Side-chain swaps in a nanobody against a phage head-tail adapter protein

The site on this phage head-tail adapter protein posed a problem of mixed chemistry. Hydrophobic side chains lay among charged residues and exposed backbone groups, so a binder covering the nonpolar surface also had to accommodate polar groups that would otherwise face water. All structures and outcomes here came from computation, and none was measured in an experiment.

Target sequence: MALKAYRETLNDGFLQYGYKKTERSEEGKRIGEKFHEEGKLAYKVMSLRDSDYKVVGVLTTGLDVKVKTLYPPSFRKINKNKLKVLIDGIEYDVIKADHDSNKQYLFFYLQQAVKSRE

Starting nanobody: QVQLQESGGGLVQAGGSLRLSCAASGSTFSDYTMGWYRQAPGKQRELVAVISDDNPMYADSVKGRFTISRDNAKNTVYLQMDSLRPEDTAVYYCNAKNRYNLLISYWGQGTQVTVSS

Here is the predicted structure of the unmutated complex.
């Protein structure tokens, strides 16, 4: 029997990924934005390391959390422009979505989208 | 700072139902995503269901059979388990994860659920 690679259990919760779209009244008036889900994934929170800041091309700020998920096959077709992630009702911008070499895992590099205004 | 106490476990025949409860104390309930995890003998603990802002999400293995809900006034989260199967046998743990710092979470002591065939 060959040893099988141990698969990590992604147990920190579920995230939703998708896009924000303009919401309009029956008269066509803009009344806000609504999150439109493209998919849900179980995730694990990853510890941030100095190398993670280099991966996203930032030196000090802008990266709030990194999460690991399974790579869904449909993600190959996802337009990453303006992609959003929702975790526990908190909205994040996807700075980068990356994967391992065999596309077993997907990594989201996230910045909280609604921060205190300066 | 959050203390969690599970109750409602027991022995039930396959096809039966149980309702688990988890009472939380020590902090604002609304700041936490509440969840249920389970661990069968010899297996890793697995996520069953979570609820944040009355938005429930479920593991595929329990969708359509289990319902998570919460009562913020009582600081209590529930897991209604219907159509139980022998593979649902596990210790069930309540979890509270801080919505604003995903590294902060708390666990209960667990309650045994045993489903006989």
């Amino acid at each position: 029997m060959a040893l099988k690679a141990y698969r990590e259990t992604l147990n920190d919760g579920f995230l939703q990924y998708g896009y924000k779209k303009t919401e309009r009244s029956e008269e066509g008036k803009r009344i806000g934005e609504k999150f439109h889900e493209e998919g849900k994934l179980a995730y694990k929170v990853m510890s941030l390391r100095d190398s993670d800041y280099k991966v996203v091309g930032v030196l000090t700020t802008g990266l709030d959390v990194k999460v690991k998920t399974l790579y869904p096959p449909s993600f190959r077709k996802i337009n990453k422009n303006k992609l959003k992630v929702l975790i526990d009702g908190i909205e994040y911008d996807v700075i980068k979505a990356d994967h391992d070499s065999n596309k077993q895992y997907l990594f989201f590099y996230l910045q909280q989208a609604v921060k205190s205004r300066e | 700072q959050v203390q969690l106490q599970e109750s409602g476990g027991g022995l039930v025949q396959a096809g039966g139902s149980l309702r688990l409860s988890c009472a939380a104390s020590g902090s604002t309930f609304s700041d936490y995503t509440m969840g249920w995890y389970r661990q069968a003998p010899g297996k890793q603990r697995e996520l069953v269901a979570v609820i944040s802002d009355d938005n429930p999400m479920y593991a595929d293995s329990v969708k359509g059979r289990f319902t998570i809900s919460r009562d913020n006034a009582k600081n209590t989260v529930y897991l209604q388990m219907d159509s139980l199967r022998p593979e649902d046998t596990a210790v069930y743990y309540c979890n509270a994860k801080n919505r604003y710092n995903l590294l902060i979470s708390y666990w209960g002591q667990g309650t045994q659920v045993t489903v006989s065939s």

Residues were numbered sequentially along each chain, without an antibody numbering scheme. At the start, the binder's framework residues Tyr37, Arg45 and Leu47 hydrogen-bonded to target Asn11. Its CDR2 loop lay against target Phe14, CDR3 reached Val45, Ile87 and Ile90, and all three CDR loops met at target Asp88.

Trial 1. The swap L103Y increased predicted affinity and was kept. In CDR3, Leu103 had only grazed target Val45, whereas tyrosine rested against Val45, Leu48 and Val65 and hydrogen-bonded to the backbone of Met46. A ring tipped with a hydroxyl probably suited this hydrophobic patch edged by polar backbone.

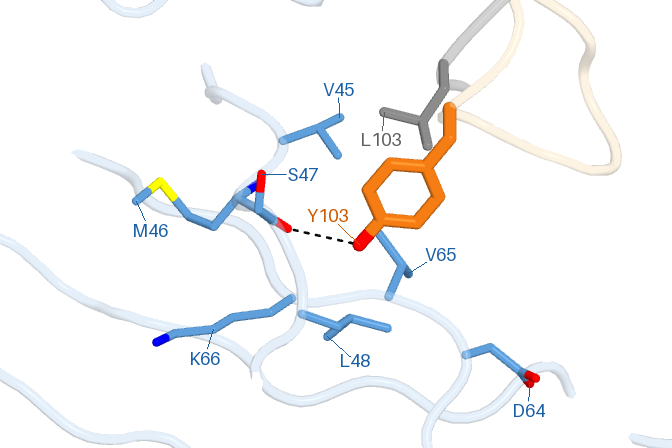
L103Y near target Val45, Met46, Leu48 and Val65, with the old side chain gray, the new one orange and target residues blue. Each close-up shows one of several predicted models, with close polar atoms joined by dashes; the text counts only contacts that most of the models share.

Trial 2. With V50M+S52A, predicted binding improved, and both CDR2 swaps were carried forward. Met50 lay against target Gly13, whereas valine had brushed Phe14. Ala52 stayed against target Asp88 but gave up serine's hydrogen bond to its backbone, and binder Met57 lost contact with target Lys40. These contacts did not readily explain the gain, and neither swap could be credited alone.

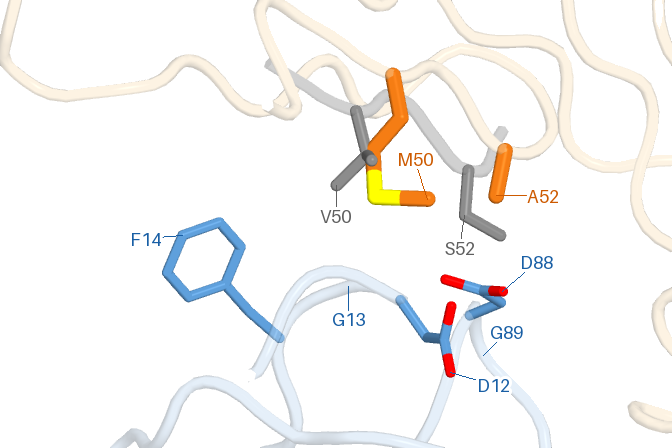
V50M+S52A near target Gly13, Phe14 and Asp88.

Trial 3. Y103W reduced predicted binding, so tyrosine stayed. Tryptophan touched target Val45, Met46 and Ser47 but left Leu48 and Val65. It also lacked the hydrogen bonds that tyrosine by then made to the backbone of Met46 and Lys66. The larger ring apparently fitted less well, despite new contacts by binder Leu47, Met50 and Met57.

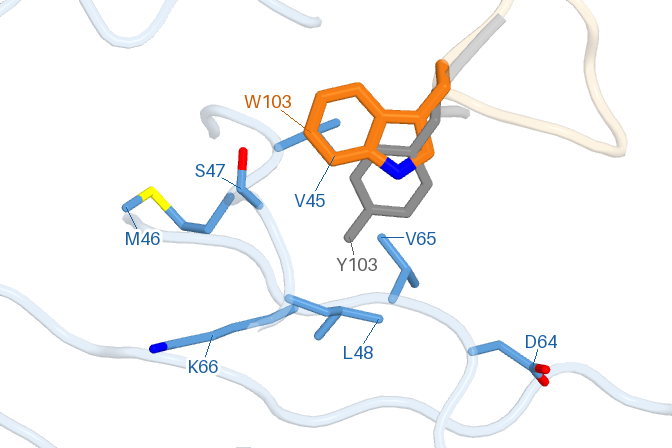
Y103W near target Val45, Met46, Ser47, Leu48 and Lys66.

Trial 4. Y100L+L102Q, both in CDR3, decreased predicted affinity and was dropped. Leu100 kept tyrosine's contact with target Ile90. Gln102 still touched target Val45 and Val65 but traded Ile87 for hydrogen bonds to Tyr43 and Asp88. Binder Lys97 also gained polar contacts, including a salt bridge to Asp88. The new bonds may not have repaid the cost of removing water from polar groups, although losing the ring at position 100 could also have mattered.

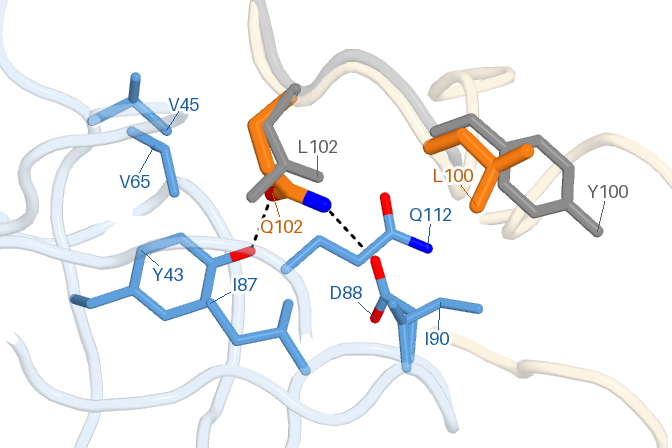
Y100L+L102Q near target Tyr43, Ile87, Asp88 and Ile90.

Trial 5. L102D+Y103D was expected to hurt binding severely and was rejected. Leu102 and Tyr103 had together covered target Val45, Leu48, Val65 and Ile87. The variant could not be placed reliably, so its contacts were unknown. Short, charged side chains were probably a poor match for that nonpolar surface.

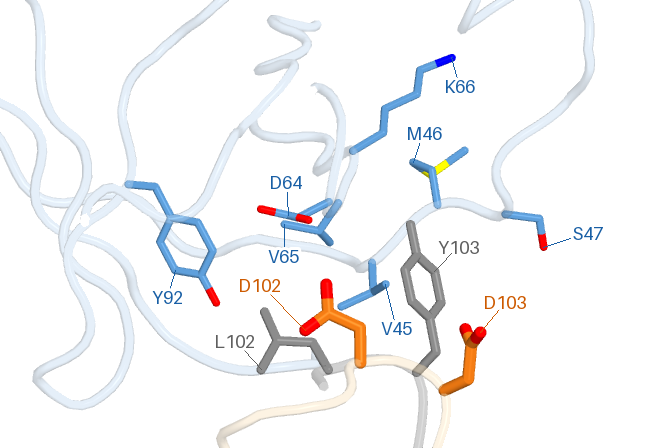
L102D+Y103D laid onto the earlier design's pose, near target Val45, Asp64, Val65 and Lys66.

Trial 6. Y100F left predicted binding essentially unchanged, and Tyr100 was retained. Phenylalanine preserved the contact with target Ile90 and also reached Arg117. The tyrosine hydroxyl therefore appeared to contribute little here.

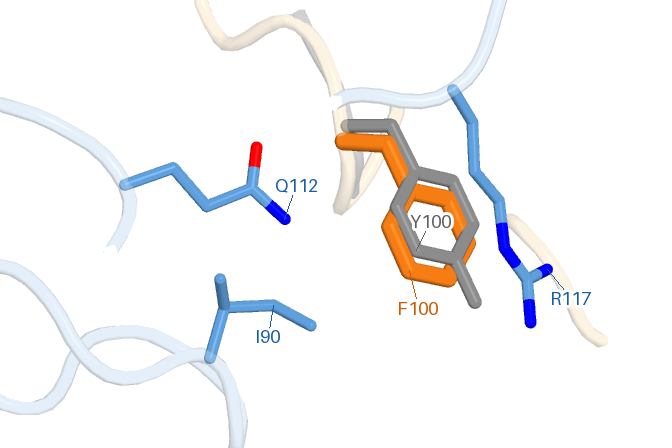
Y100F near target Ile90, Gln112 and Arg117.

Trial 7. After L102F, predicted affinity decreased, and leucine stayed. Phenylalanine kept leucine's contacts with target Val45, Val65 and Ile87 and added Tyr43 and Tyr92, so lost contacts could not account for the result. The rigid ring may have crowded a space that leucine filled comfortably.

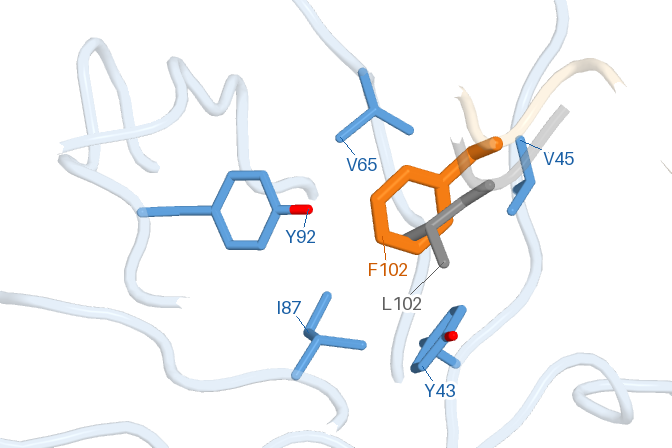
L102F among target Tyr43, Val45, Val65, Ile87 and Tyr92.

Trial 8. T33R+M57F was expected to help binding and became the best design so far. In CDR1, Arg33 still lay against target Asp88 but replaced threonine's hydrogen bond to it with one to the Asp12 backbone. In CDR2, Phe57 kept methionine's contact with target Phe14 and reached Lys40. Binder Met50 also met Phe14, and binder Lys97 formed a salt bridge with Asp12. A positive charge near acidic residues and a ring against Phe14 were both plausible benefits, but the trial did not separate them.

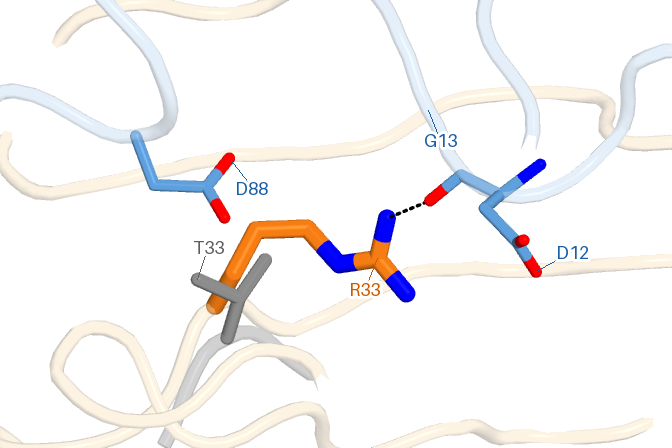
T33R near target Asp12, Gly13 and Asp88.

Trial 9. R33H sharply reduced predicted binding and was discarded. Histidine hydrogen-bonded to target Asp88 instead of the Asp12 backbone, and binder Lys97 lost its salt bridge to Asp12. Binder Asp53 also came close to the like-charged Asp88. New links from binder Arg99 to Asp88 and from Tyr100 to target Arg117 did not compensate, which suggested that arginine's reach and charge mattered.

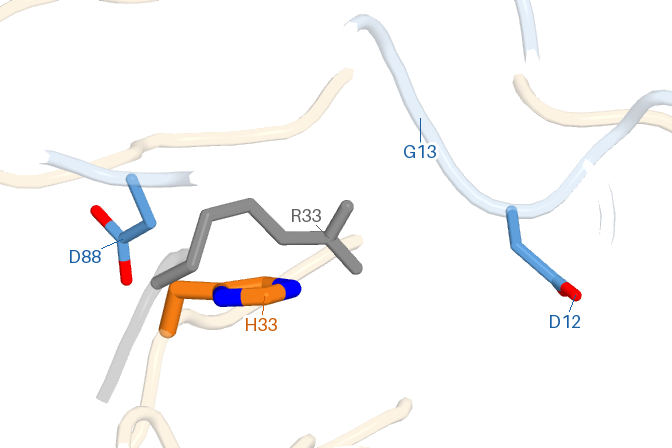
R33H near target Asp12, Gly13 and Asp88.

Trial 10. M50V, which restored the starting residue, improved predicted binding and was adopted. Valine kept the contact with target Phe14 and gave up Gly13. Binder Leu47 settled against target Asn11, while the salt bridge from binder Lys97 to target Asp12 disappeared, suggesting that it was dispensable. The smaller side chain may have fitted better now that Phe57 also lay against Phe14.

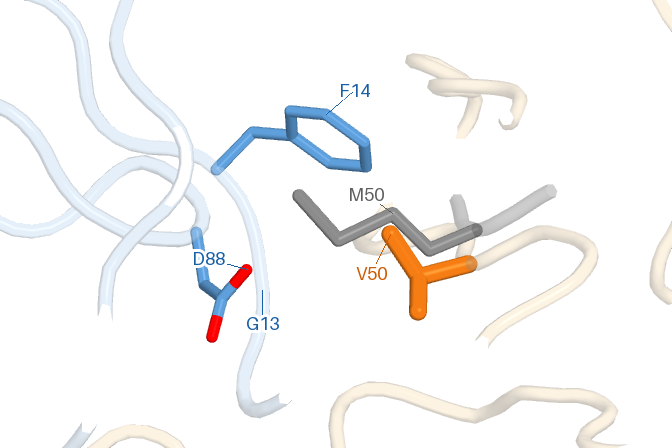
M50V near target Gly13, Phe14 and Asp88.

Trial 11. R99V+L102F caused a large decrease in predicted affinity, and neither swap was kept. In CDR3, Val99 touched target Asp88 but lacked arginine's hydrogen bond to its backbone. Phe102 spread beyond target Val65 and Ile87 to Tyr43, Val45 and Tyr92. Since L102F alone had cost less in an earlier design, removing Arg99 probably added to the harm.

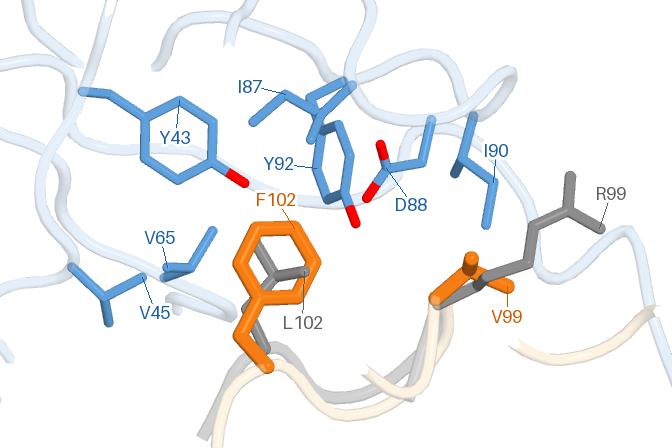
R99V+L102F near target Tyr43, Val65, Ile87, Asp88 and Tyr92.

Trial 12. With R33H+Y103V, predicted binding was greatly reduced, and the best design so far stood. Arg33 had hydrogen-bonded to the target backbone at Asp12, and Tyr103 at Met46 and Lys66. No dependable model of the new complex emerged. R33H had already been very damaging alone, so valine's share remained unclear.

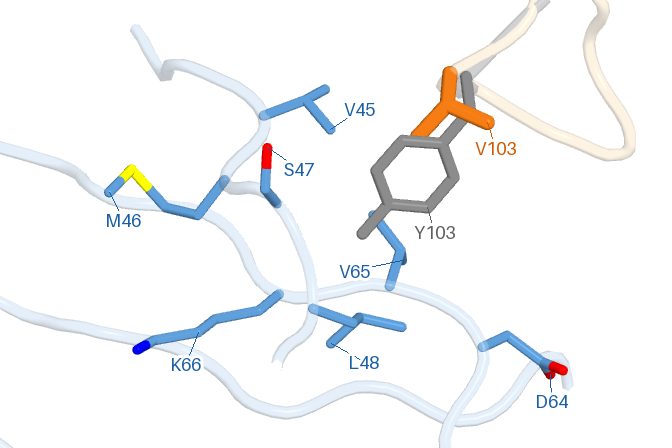
Y103V near target Val45, Met46, Leu48 and Val65.

Trial 13. A52Y+Y100G was expected to hurt binding and was set aside. Tyr52 kept alanine's contact with target Asp88 and added Gly89, while Gly100 lost target Ile90 and only skimmed Gln112. Uncovering Ile90 or making CDR3 more flexible could have explained the decline, as could excess bulk at position 52.

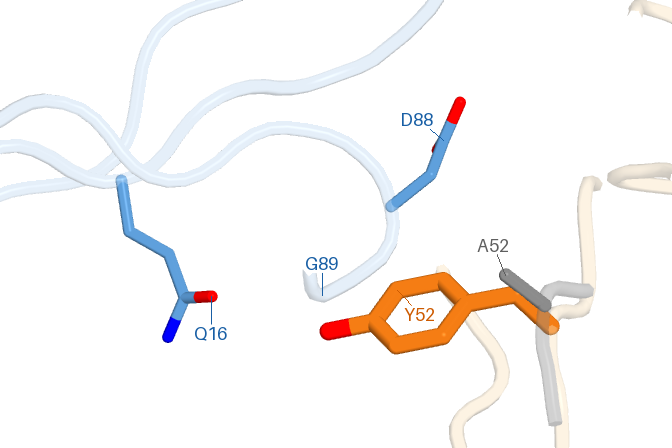
A52Y near target Gln16, Asp88 and Gly89.

Trial 14. For R33A+Y103I, predicted affinity decreased steeply, and both swaps were rejected. The variant's position on the target was too uncertain to assign contacts. Alanine lacked the length that had carried Arg33 to target Asp12, and isoleucine had neither tyrosine's ring nor its hydroxyl. Either loss, or both, may have been responsible.

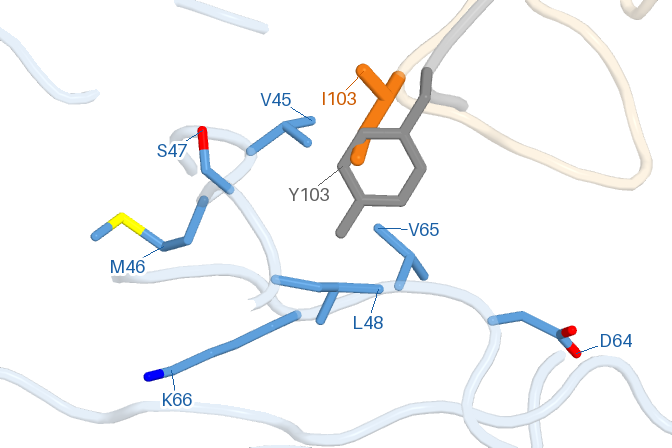
Y103I near target Val45, Met46, Leu48 and Lys66.

Trial 15. Y100W made no appreciable difference to predicted binding, so tyrosine remained. Tryptophan rested on target Ile90 as tyrosine had, although binder Leu47 lost its backbone hydrogen bond to target Asn11. Together with Y100F, this suggested that the position tolerated aromatic rings of different sizes.

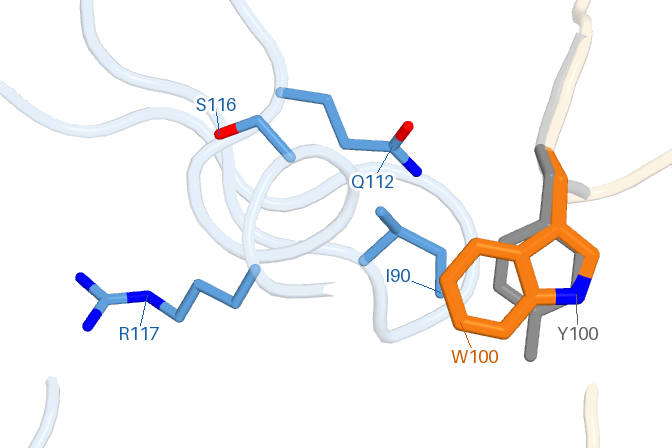
Y100W near target Ile90, Gln112, Ser116 and Arg117.

Trial 16. R33V+F57L strongly reduced predicted binding and was not kept. Val33 still touched target Asp88 but lost the hydrogen bond to the Asp12 backbone, and a new bond there from binder Lys97 did not make up the difference. Leu57 retained target Phe14 but no longer reached Gln16 or Lys40. Both smaller side chains may have contributed to the loss.

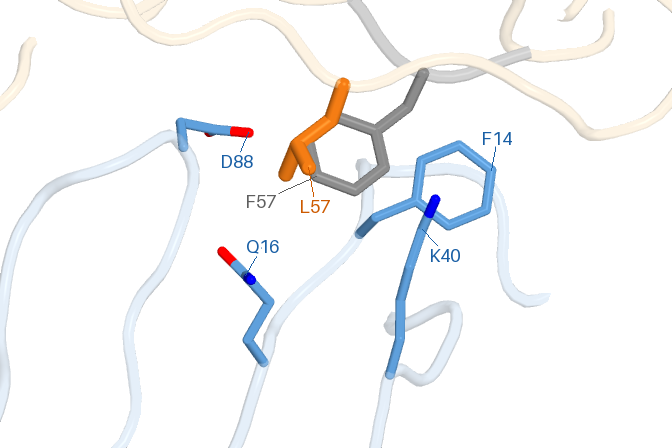
F57L near target Phe14, Gln16 and Lys40.

The best design overall came from trial 10 and carried T33R+S52A+M57F+L103Y. Its predicted binding was greatly improved over the start, and its interface was modelled with confidence.

Final nanobody: QVQLQESGGGLVQAGGSLRLSCAASGSTFSDYRMGWYRQAPGKQRELVAVIADDNPFYADSVKGRFTISRDNAKNTVYLQMDSLRPEDTAVYYCNAKNRYNLYISYWGQGTQVTVSS

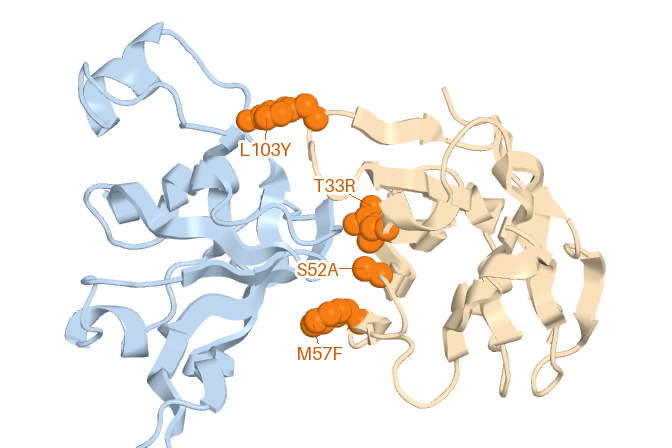
The whole final complex, with the target pale blue, the binder pale orange and side chains that differ from the start as orange spheres.

At the target's hydrophobic patch of Val45, Leu48, Val65 and Ile87, the predictions favored leucine at binder position 102 and tyrosine at 103, which combined nonpolar contact with hydrogen bonds to the target backbone. Near the acidic target residues Asp12 and Asp88, they favored a long, positive arginine at position 33 and probably at 99. Around target Phe14, a compact valine was ultimately preferred at position 50, alongside phenylalanine at 57. Support for binder Phe57, like that for the small Ala52, came only from paired swaps. Position 100 accepted tyrosine, phenylalanine or tryptophan over target Ile90, while the framework residues holding target Asn11 were never varied.

The predictions disfavored larger rings at positions 102 and 103, along with variants that made 102 polar, made both positions acidic or shortened residue 33. Added contacts did not by themselves raise predicted affinity, which appeared to depend more on matching each side chain's size and charge to its part of the site.